The binder covers a largely helical face of a PadR family transcriptional regulator, along with neighbouring loops rich in arginine. It is an antibody Fv, with residues numbered sequentially along each chain. All structures and binding effects here are computed rather than measured, and could be mistaken.

Target sequence: MSRSRLFSRPGASLTTSAFYILLSLSLQDRHGYDILKDVTLSSAGRVKVGPGTLYTTLKRLLDVGLIIEVEGRVDSERDDSRRRYYRLTGQGRAELAAELERMEHALKLARTRRARPAQ

Starting binder: VH: EVQLQESGAELVRPGTSVKMSCKAAGYTFTDHDMGWVKQRPGHGLEWIGDIMTFIGKANYNEKFKGKATLTADTSSSTAYMQLSSLTSEDSALYYCARMMNGDSPGFDYWGQGTLVTVSA VL: DIVMTQSPASLSASVGETVTITCRASENIEDILTWYQQKQGKSPQLLVYNADTLEEGVPSRFSGSGSGTQFSLKINSLQPEDFGSYYCQHEGDSTTTFGTGTKLEIK

The predicted pose of the binder on its target:
């Protein structure tokens, strides 16, 4: 049951939430709400990760070692002493790369089918 | 210091609309969603919906769809809720509350509440 | 829809007693549970988040526990300022649900 929260099936693609969280962290370390904003902006508002989903997905990614928690800096203007910062691990980059390869393959396949004349 | 200042009490007639405000201070307004909560005597706390302040996208409790409209103005750091087609059932205290979402679930700061009284 | 049920609905206790309030979820919500205190005539205030993490400034006589479907808020050595209403709350993917509430009255 907990495996389905990160992957659609064993050895299959990441869930949408897990994919976008890893993609967001591939650029830089981020705290949770920064991930949420980046996912929303990068998907043009088409993907919104709900608060429960973000929290549980981050826990799962930590548990399986795809991300780690790192030290962040809190300053007085941010009022964010509770903020936790995350970093993509080498395993996380490998999972992201595998998912991107699956997406690239699917895109190539779709373009090939669109180029074929209807019969 | 995080502060949420809500607009003042409203005395309104049935069938009308009311729009209340929640002005945020002491934090970056677009770094937190804003929730809205109804409280009537004897009914506890009831979630109305929330709004993602940086893009203005709202999410509603099904019960309040068509009743409540959530908006946000980032230039004034103010969230708004409009209630339409008012009835006596809408007489309540209404809170805005800042969401911690992303770092932890929950509402960490609350406004003082806007009292709405619907009377004929 | 997730239903959050608190018990007891009301409770009377004396200063110095230890009290426990419970919250039950209709389905597994892991540790995504928050507790609020609402004193008479005041706004709710965050007490505990993630089931067992005390908000900054909350006295250590408060503690939260539980996971899955059953959760508790414990108040050791009850003080006069602790009376009021207590609410649990869960934030799901698209909905937020408050518990039914517990009114704590001091004898």
């Amino acid at each position: 049951m907990s495996r389905s929260r990160l992957f659609s099936r064993p050895g299959a693609s990441l869930t949408t939430s897990a994919f976008y969280i890893l993609l967001s962290l591939s650029l830089q370390d981020r705290h949770g709400y920064d991930i949420l904003k980046d996912v929303t902006l990068s998907s043009a508002g088409r993907v919104k990760v709900g608060p429960g989903t973000l929290y549980t997905t981050l826990k799962r990614l930590l548990d399986v070692g795809l991300i780690i928690e790192v030290e962040g800096r809190v300053d007085s203007e941010r009022d964010d002493s509770r903020r936790r910062y995350y970093r993509l691990t080498g395993q996380g980059r490998a999972e992201l790369a595998a998912e991107l390869e699956r997406m690239e393959h699917a895109l190539k396949l779709a373009r090939t089918r669109r180029a074929r004349p209807a019969q | 210091e995080v502060q949420l200042q809500e607009s003042g009490a409203e005395l309104v007639r049935p069938g009308t609309s009311v729009k209340m405000s929640c002005k945020a201070a002491g934090y970056t307004f677009t770094d937190h969603d804003m929730g809205w909560v109804k409280q009537r005597p004897g009914h506890g706390l009831e979630w109305i919906g929330d709004i993602m302040t940086f893009i203005g996208k709202a999410n509603y409790n099904e019960k309040f769809k068509g009743k409540a409209t959530l908006t946000a103005d980032t230039s004034s750091s103010t969230a708004y809720m409009q209630l339409s087609s008012l009835t006596s059932e809408d007489s309540a205290l209404y809170y805005c509350a800042r969401m911690m979402n992303g770092d932890s679930p929950g509402f960490d700061y609350w406004g003082q509440g806007t009292l709405v009284t619907v009377s004929a | 829809d997730i239903v959050m049920t608190q018990s007891p609905a009301s409770l009377s206790a004396s200063v110095g007693e230890t009290v426990t309030i419970t919250c039950r979820a209709s389905e597994n919500i892991e540790d995504i549970l928050t507790w609020y205190q609402q004193k008479q005539g005041k706004s709710p205030q965050l007490l505990v988040y993630n089931a067992d993490t005390l908000e900054e400034g909350v006295p250590s006589r408060f503690s939260g526990s539980g996971s899955g479907t059953q959760f508790s808020l414990k108040i050791n050595s009850l003080q006069p300022e602790d009376f009021g209403s207590y609410y649990c709350q869960h934030e799901g993917d698209s909905t937020t649900t408050f518990g039914t509430g517990t009114k704590l009255e001091i004898k």

## Round 1

Q: If heavy-chain p.Thr30Ser and light-chain p.Tyr49His were the only differences from the starting design, would predicted binding stay the same?

A: No, it would decrease. Position 30 only grazes target Tyr33 and Lys37 with either side chain. Light-chain Tyr49, a framework residue, rests against target Arg82, while the smaller histidine finds no lasting partner. Contacts with target Leu36 and Thr56 also slip elsewhere. Lost packing may explain the decline, and the starting design remains the running best.

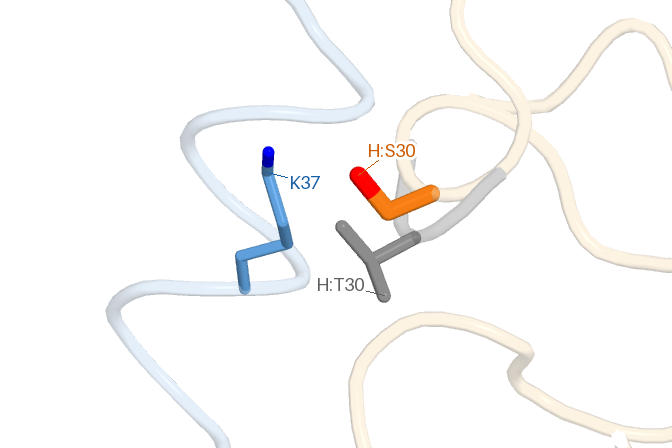
Heavy-chain p.Thr30Ser beside target Lys37, with the old side chain gray, the new one orange and the target blue. The close-ups each come from a single predicted structure, whose polar contacts are dashed; only those that persist from model to model count as bonds in the text.

## Round 2

Q: If you tried heavy-chain p.Gly26Phe, what would you anticipate for binding?

A: Essentially no predicted change. Glycine skims target Glu77, and phenylalanine skims Arg78 instead. The ring seems to find little to lie against at this edge of CDR-H1, and it is not kept.

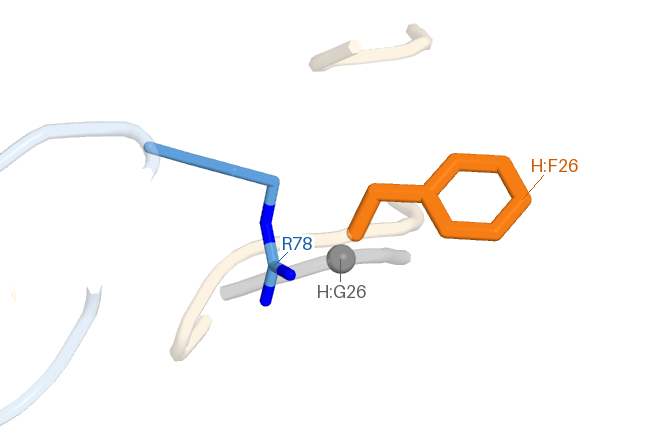
Heavy-chain p.Gly26Phe with target Arg78.

## Round 3

Q: After heavy-chain p.Asn101Leu and light-chain p.Glu56Leu, how well is this binder expected to bind?

A: Probably better than before. In CDR-H3, Asn101 sits against target Tyr33. Leu101 lies along target Asp80, Arg82 and Arg83, while its backbone hydrogen-bonds to that of Tyr33. Arginine has a hydrocarbon stem that can suit leucine. Light-chain position 56 goes from brushing target Ser81 to having no stable contact. The contacts point to Leu101, though neither mutation is tested alone. Both enter the running best.

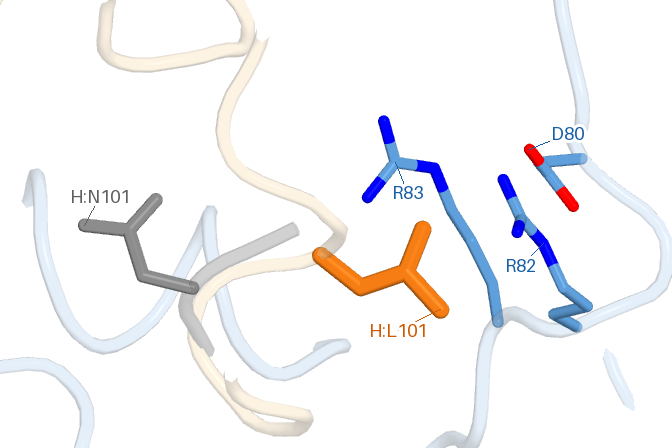
Heavy-chain p.Asn101Leu with target Asp80, Arg82 and Arg83, the old binder overlaid on the new pose.

## Round 4

Q: Do heavy-chain p.Thr30Tyr and p.Gly102Met weaken or strengthen binding?

A: They weaken it, in the prediction. Tyr30 stays as peripheral as threonine. Where Gly102 lightly touches the target, methionine presses against its Tyr33, Leu36 and Pro51. Other contacts appear too, but heavy-chain Leu101 loses its backbone hydrogen bond and heavy-chain Phe54 leaves target Thr40. The added bulk may push CDR-H3 out of place. Both mutations are dropped.

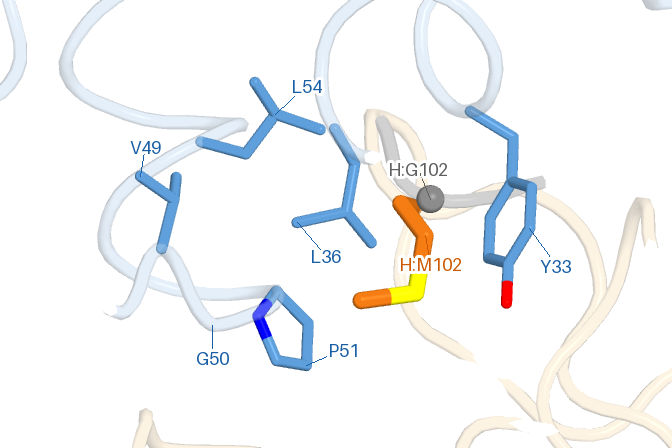
Heavy-chain p.Gly102Met among target Tyr33, Leu36, Pro51 and Leu54.

## Round 5

Q: Does heavy-chain p.Asp31Gln raise, lower or preserve predicted binding?

A: It preserves it. Asp31 forms a salt bridge with target Lys37, whereas neutral glutamine only brushes that lysine and its surroundings. The bridge may be worth little, as is common when water competes for both charges. The running best keeps aspartate.

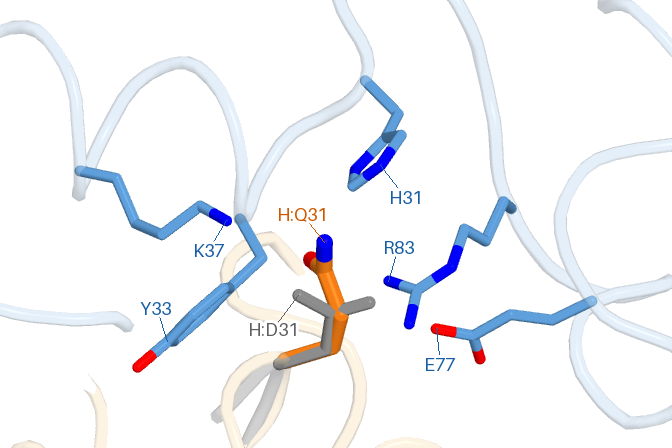
Heavy-chain p.Asp31Gln with target His31, Tyr33, Lys37 and Arg83.

## Round 6

Q: If heavy-chain p.Thr30Ser were the only difference from the running best, would binding remain the same?

A: Yes, it is predicted to hold about level. Both residues make only glancing contact with target Tyr33 and Lys37, so threonine's methyl group appears dispensable. This suggests that light-chain p.Tyr49His caused the decline in round 1, although the background has since changed. Threonine stays.

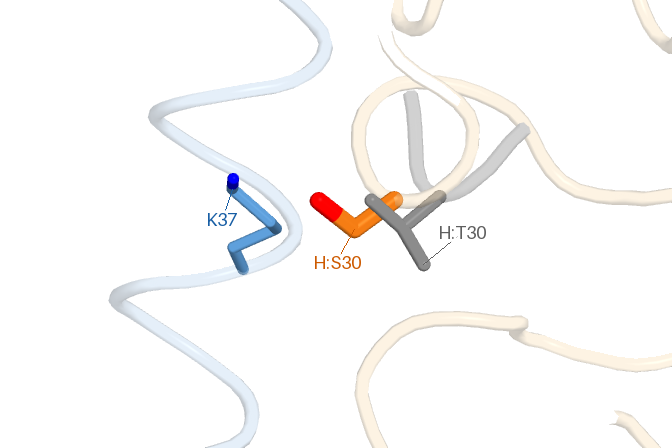
Heavy-chain p.Thr30Ser next to target Lys37.

## Round 7

Q: What would you anticipate from heavy-chain p.Lys57Glu together with p.Met99Glu?

A: An improvement in computed binding. Lys57 in CDR-H2 hydrogen-bonds to the backbone of target Gly45, while Glu57 forms a salt bridge with target Lys48. Reversing the charge near that lysine plausibly helps. Glu99 maintains methionine's contact with target Pro51, which also trades light-chain Glu91 for heavy-chain Pro105 as a partner. The credit cannot be divided, and both mutations join the running best.

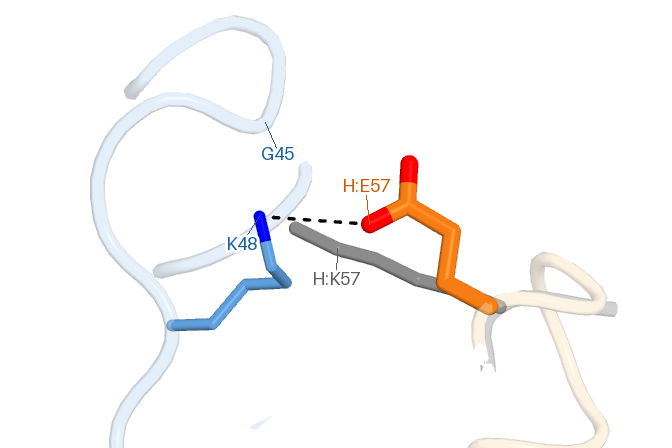
Heavy-chain p.Lys57Glu with target Gly45 and Lys48.

## Round 8

Q: After light-chain p.Asn50Leu and p.Asp93Ser, how does predicted binding compare?

A: It is probably about as good as before. Leu50 leans on target Tyr55 just as asparagine does. Ser93 gives up aspartate's hydrogen bond to target Thr53, and heavy-chain Pro105 comes away from Tyr55. Either these losses are cheap or leucine offsets them. Neither mutation is retained.

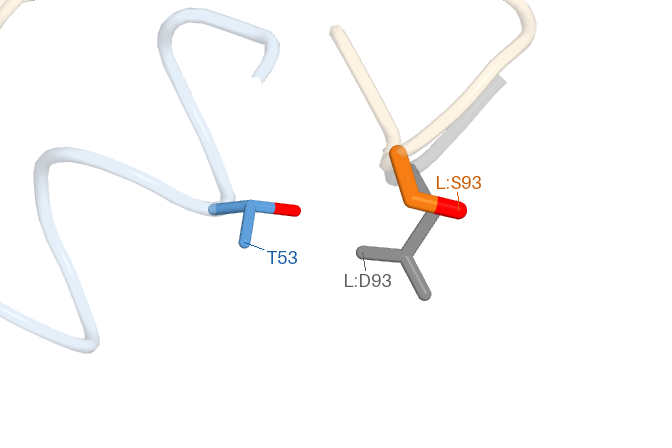
Light-chain p.Asp93Ser near target Thr53.

## Round 9

Q: Do heavy-chain p.Asp33Glu and light-chain p.Tyr49Trp weaken or strengthen binding?

A: Neither; predicted binding is steady. The longer Glu33 stays against target Tyr33 but loses aspartate's hydrogen bond to it. Light-chain Tyr49 by now only grazes target Arg82, and the larger tryptophan restores close contact. A loss and a gain may cancel, and the running best is unchanged.

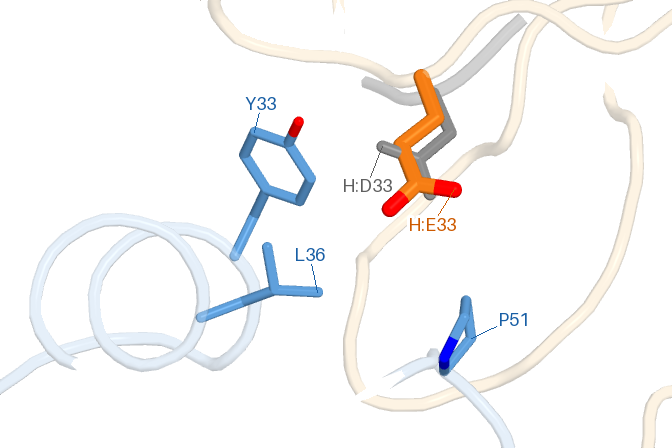
Heavy-chain p.Asp33Glu with target Tyr33, Leu36 and Pro51.

## Round 10

Q: Does heavy-chain p.Met100Phe raise, lower or preserve binding?

A: The prediction is that it preserves it. Both side chains rest on target Arg82. Nearby, heavy-chain Leu101 lets go of target Arg83, while light-chain Glu91 regains target Pro51. Either large hydrophobic residue appears to serve, and methionine stays.

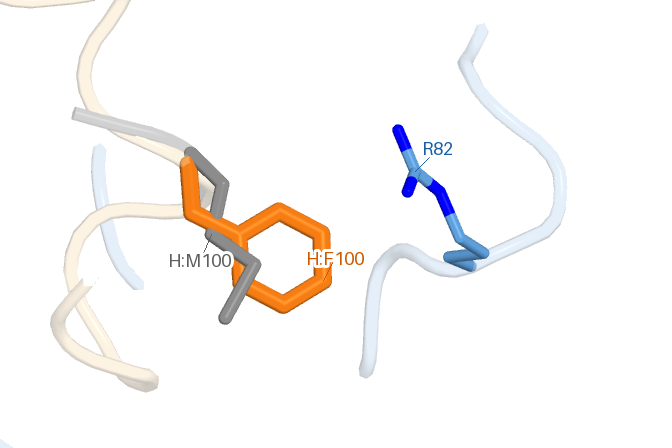
Heavy-chain p.Met100Phe against target Arg82.

## Round 11

Q: With heavy-chain p.Asp33His as the only difference, would predicted binding remain the same?

A: No, it would increase. Like aspartate, histidine touches and hydrogen-bonds to target Tyr33. It also bonds to that residue through its backbone and reaches target Leu36. A ring that offers both polar atoms and a flat surface seems to suit this partly hydrophobic spot better than an acid. This single mutation gives the new running best.

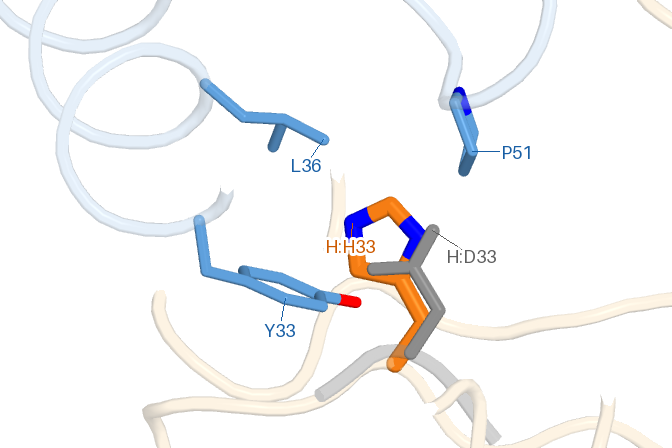
Heavy-chain p.Asp33His with target Tyr33, Leu36 and Pro51.

## Round 12

Q: If you tried heavy-chain p.Glu99Asp, what outcome would you anticipate?

A: A decline in predicted binding. Aspartate has the same charge but is one carbon shorter, and it hardly reaches target Pro51. Heavy-chain His33 also loses target Leu36, and new polar contacts with target Asp80 and Arg83 do not compensate. Since methionine and glutamate both reach the proline, length probably matters here. Glutamate stays.

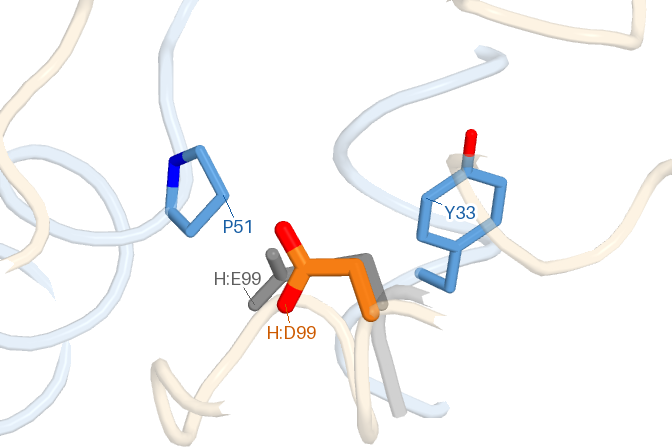
Heavy-chain p.Glu99Asp with target Tyr33 and Pro51.

## Round 13

Q: After light-chain p.Asp31Asn and p.Asp93Ile, how well is the binder expected to bind?

A: Probably less well than before. Asn31 keeps the hydrogen bond and packing with target Tyr55 but, being uncharged, forfeits the salt bridge to Lys59. Ile93 cannot make aspartate's hydrogen bond to target Thr53. That bond also disappears in round 8 without evident cost, so the missing bridge is a plausible cause, though isoleucine itself may fit poorly. Both aspartates remain.

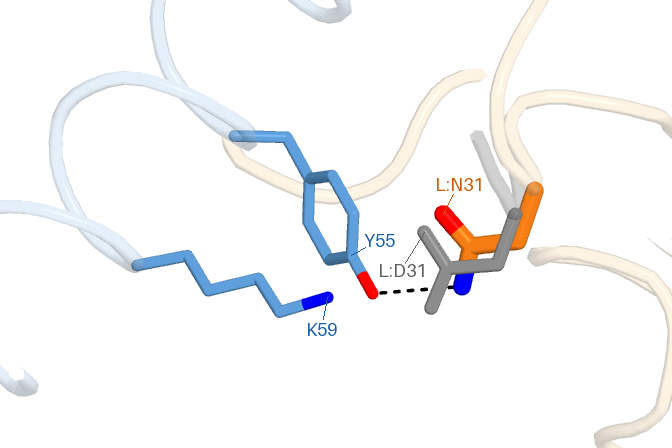
Light-chain p.Asp31Asn with target Tyr55 and Lys59.

## Round 14

Q: Do heavy-chain p.Tyr27Asp and p.His32Met weaken or strengthen predicted binding?

A: They weaken it sharply. The backbone of Tyr27 hydrogen-bonds to target Arg78. Asp27 loses that bond and pairs with target Arg83, but also approaches the negative charge of Asp80. Position 32 touches the target only lightly either way. Next door, heavy-chain His33 loses its backbone bond to target Tyr33 and its contact with Leu36. The original rings may support the shape of CDR-H1, and both are kept.

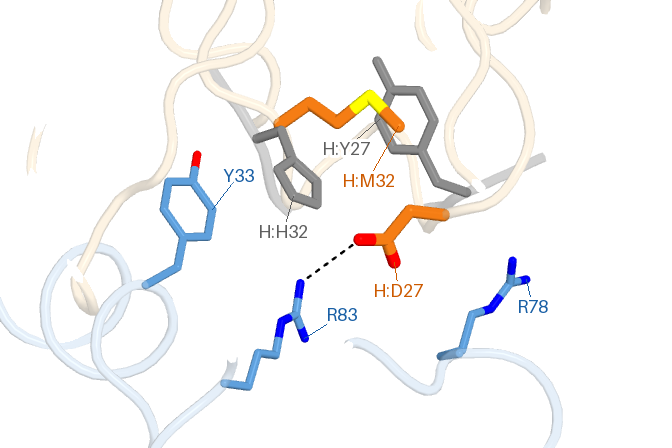
Heavy-chain p.Tyr27Asp and p.His32Met with target Tyr33, Arg78 and Arg83.

## Round 15

Q: Do heavy-chain p.Gly26Asp and light-chain p.Leu56Gln raise, lower or preserve binding?

A: They are predicted to preserve it. The backbone hydrogen bond from Gly26 to target Arg78 disappears with aspartate. Leu56, which has come to rest on target Arg82, gives way to a glutamine that just brushes Ser81. Both contacts appear expendable, and the running best stands.

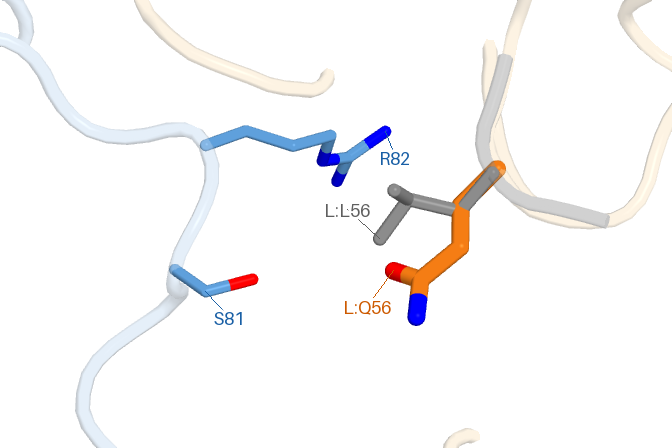
Light-chain p.Leu56Gln with target Ser81 and Arg82.

## What the predictions favor

The best design comes from round 11 and is predicted to bind far better than the start. It carries heavy-chain p.Asp33His, p.Lys57Glu, p.Met99Glu and p.Asn101Leu, plus light-chain p.Glu56Leu.

Final binder: VH: EVQLQESGAELVRPGTSVKMSCKAAGYTFTDHHMGWVKQRPGHGLEWIGDIMTFIGEANYNEKFKGKATLTADTSSSTAYMQLSSLTSEDSALYYCAREMLGDSPGFDYWGQGTLVTVSA VL: DIVMTQSPASLSASVGETVTITCRASENIEDILTWYQQKQGKSPQLLVYNADTLELGVPSRFSGSGSGTQFSLKINSLQPEDFGSYYCQHEGDSTTTFGTGTKLEIK

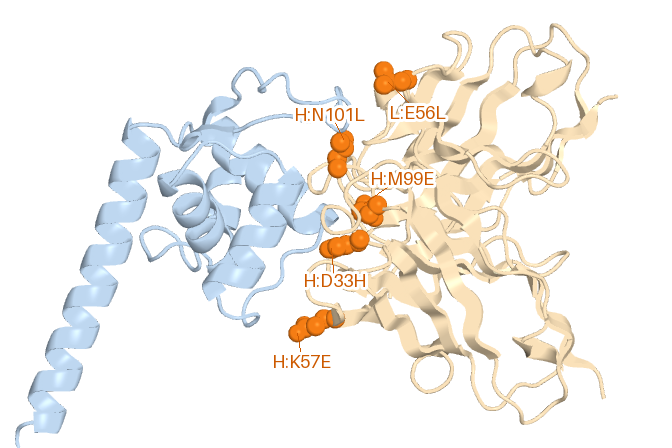
The whole final complex, with the target pale blue, the binder pale orange and the changed side chains as orange spheres.

The predictions favor close packing supported by well-placed acids. On the heavy chain, that means histidine at 33 for target Tyr33 and Leu36, a long side chain at 99 for target Pro51, and hydrophobic residues at 100 and 101 along the target's arginine loop. Heavy-chain Phe54, never varied, covers the target helix from Leu36 to Leu41.

Acids appear useful at heavy-chain 57, facing target Lys48, and light-chain 31, facing target Lys59, though both inferences rest on paired mutations. Heavy-chain 26 and 31 and light-chain 56 tolerate the alternatives tried.

Avoid shortening heavy-chain Glu99 or replacing heavy-chain Tyr27 and His32 together. On less direct evidence, the predictions also discourage bulk at heavy-chain Gly102 and a smaller ring at light-chain Tyr49.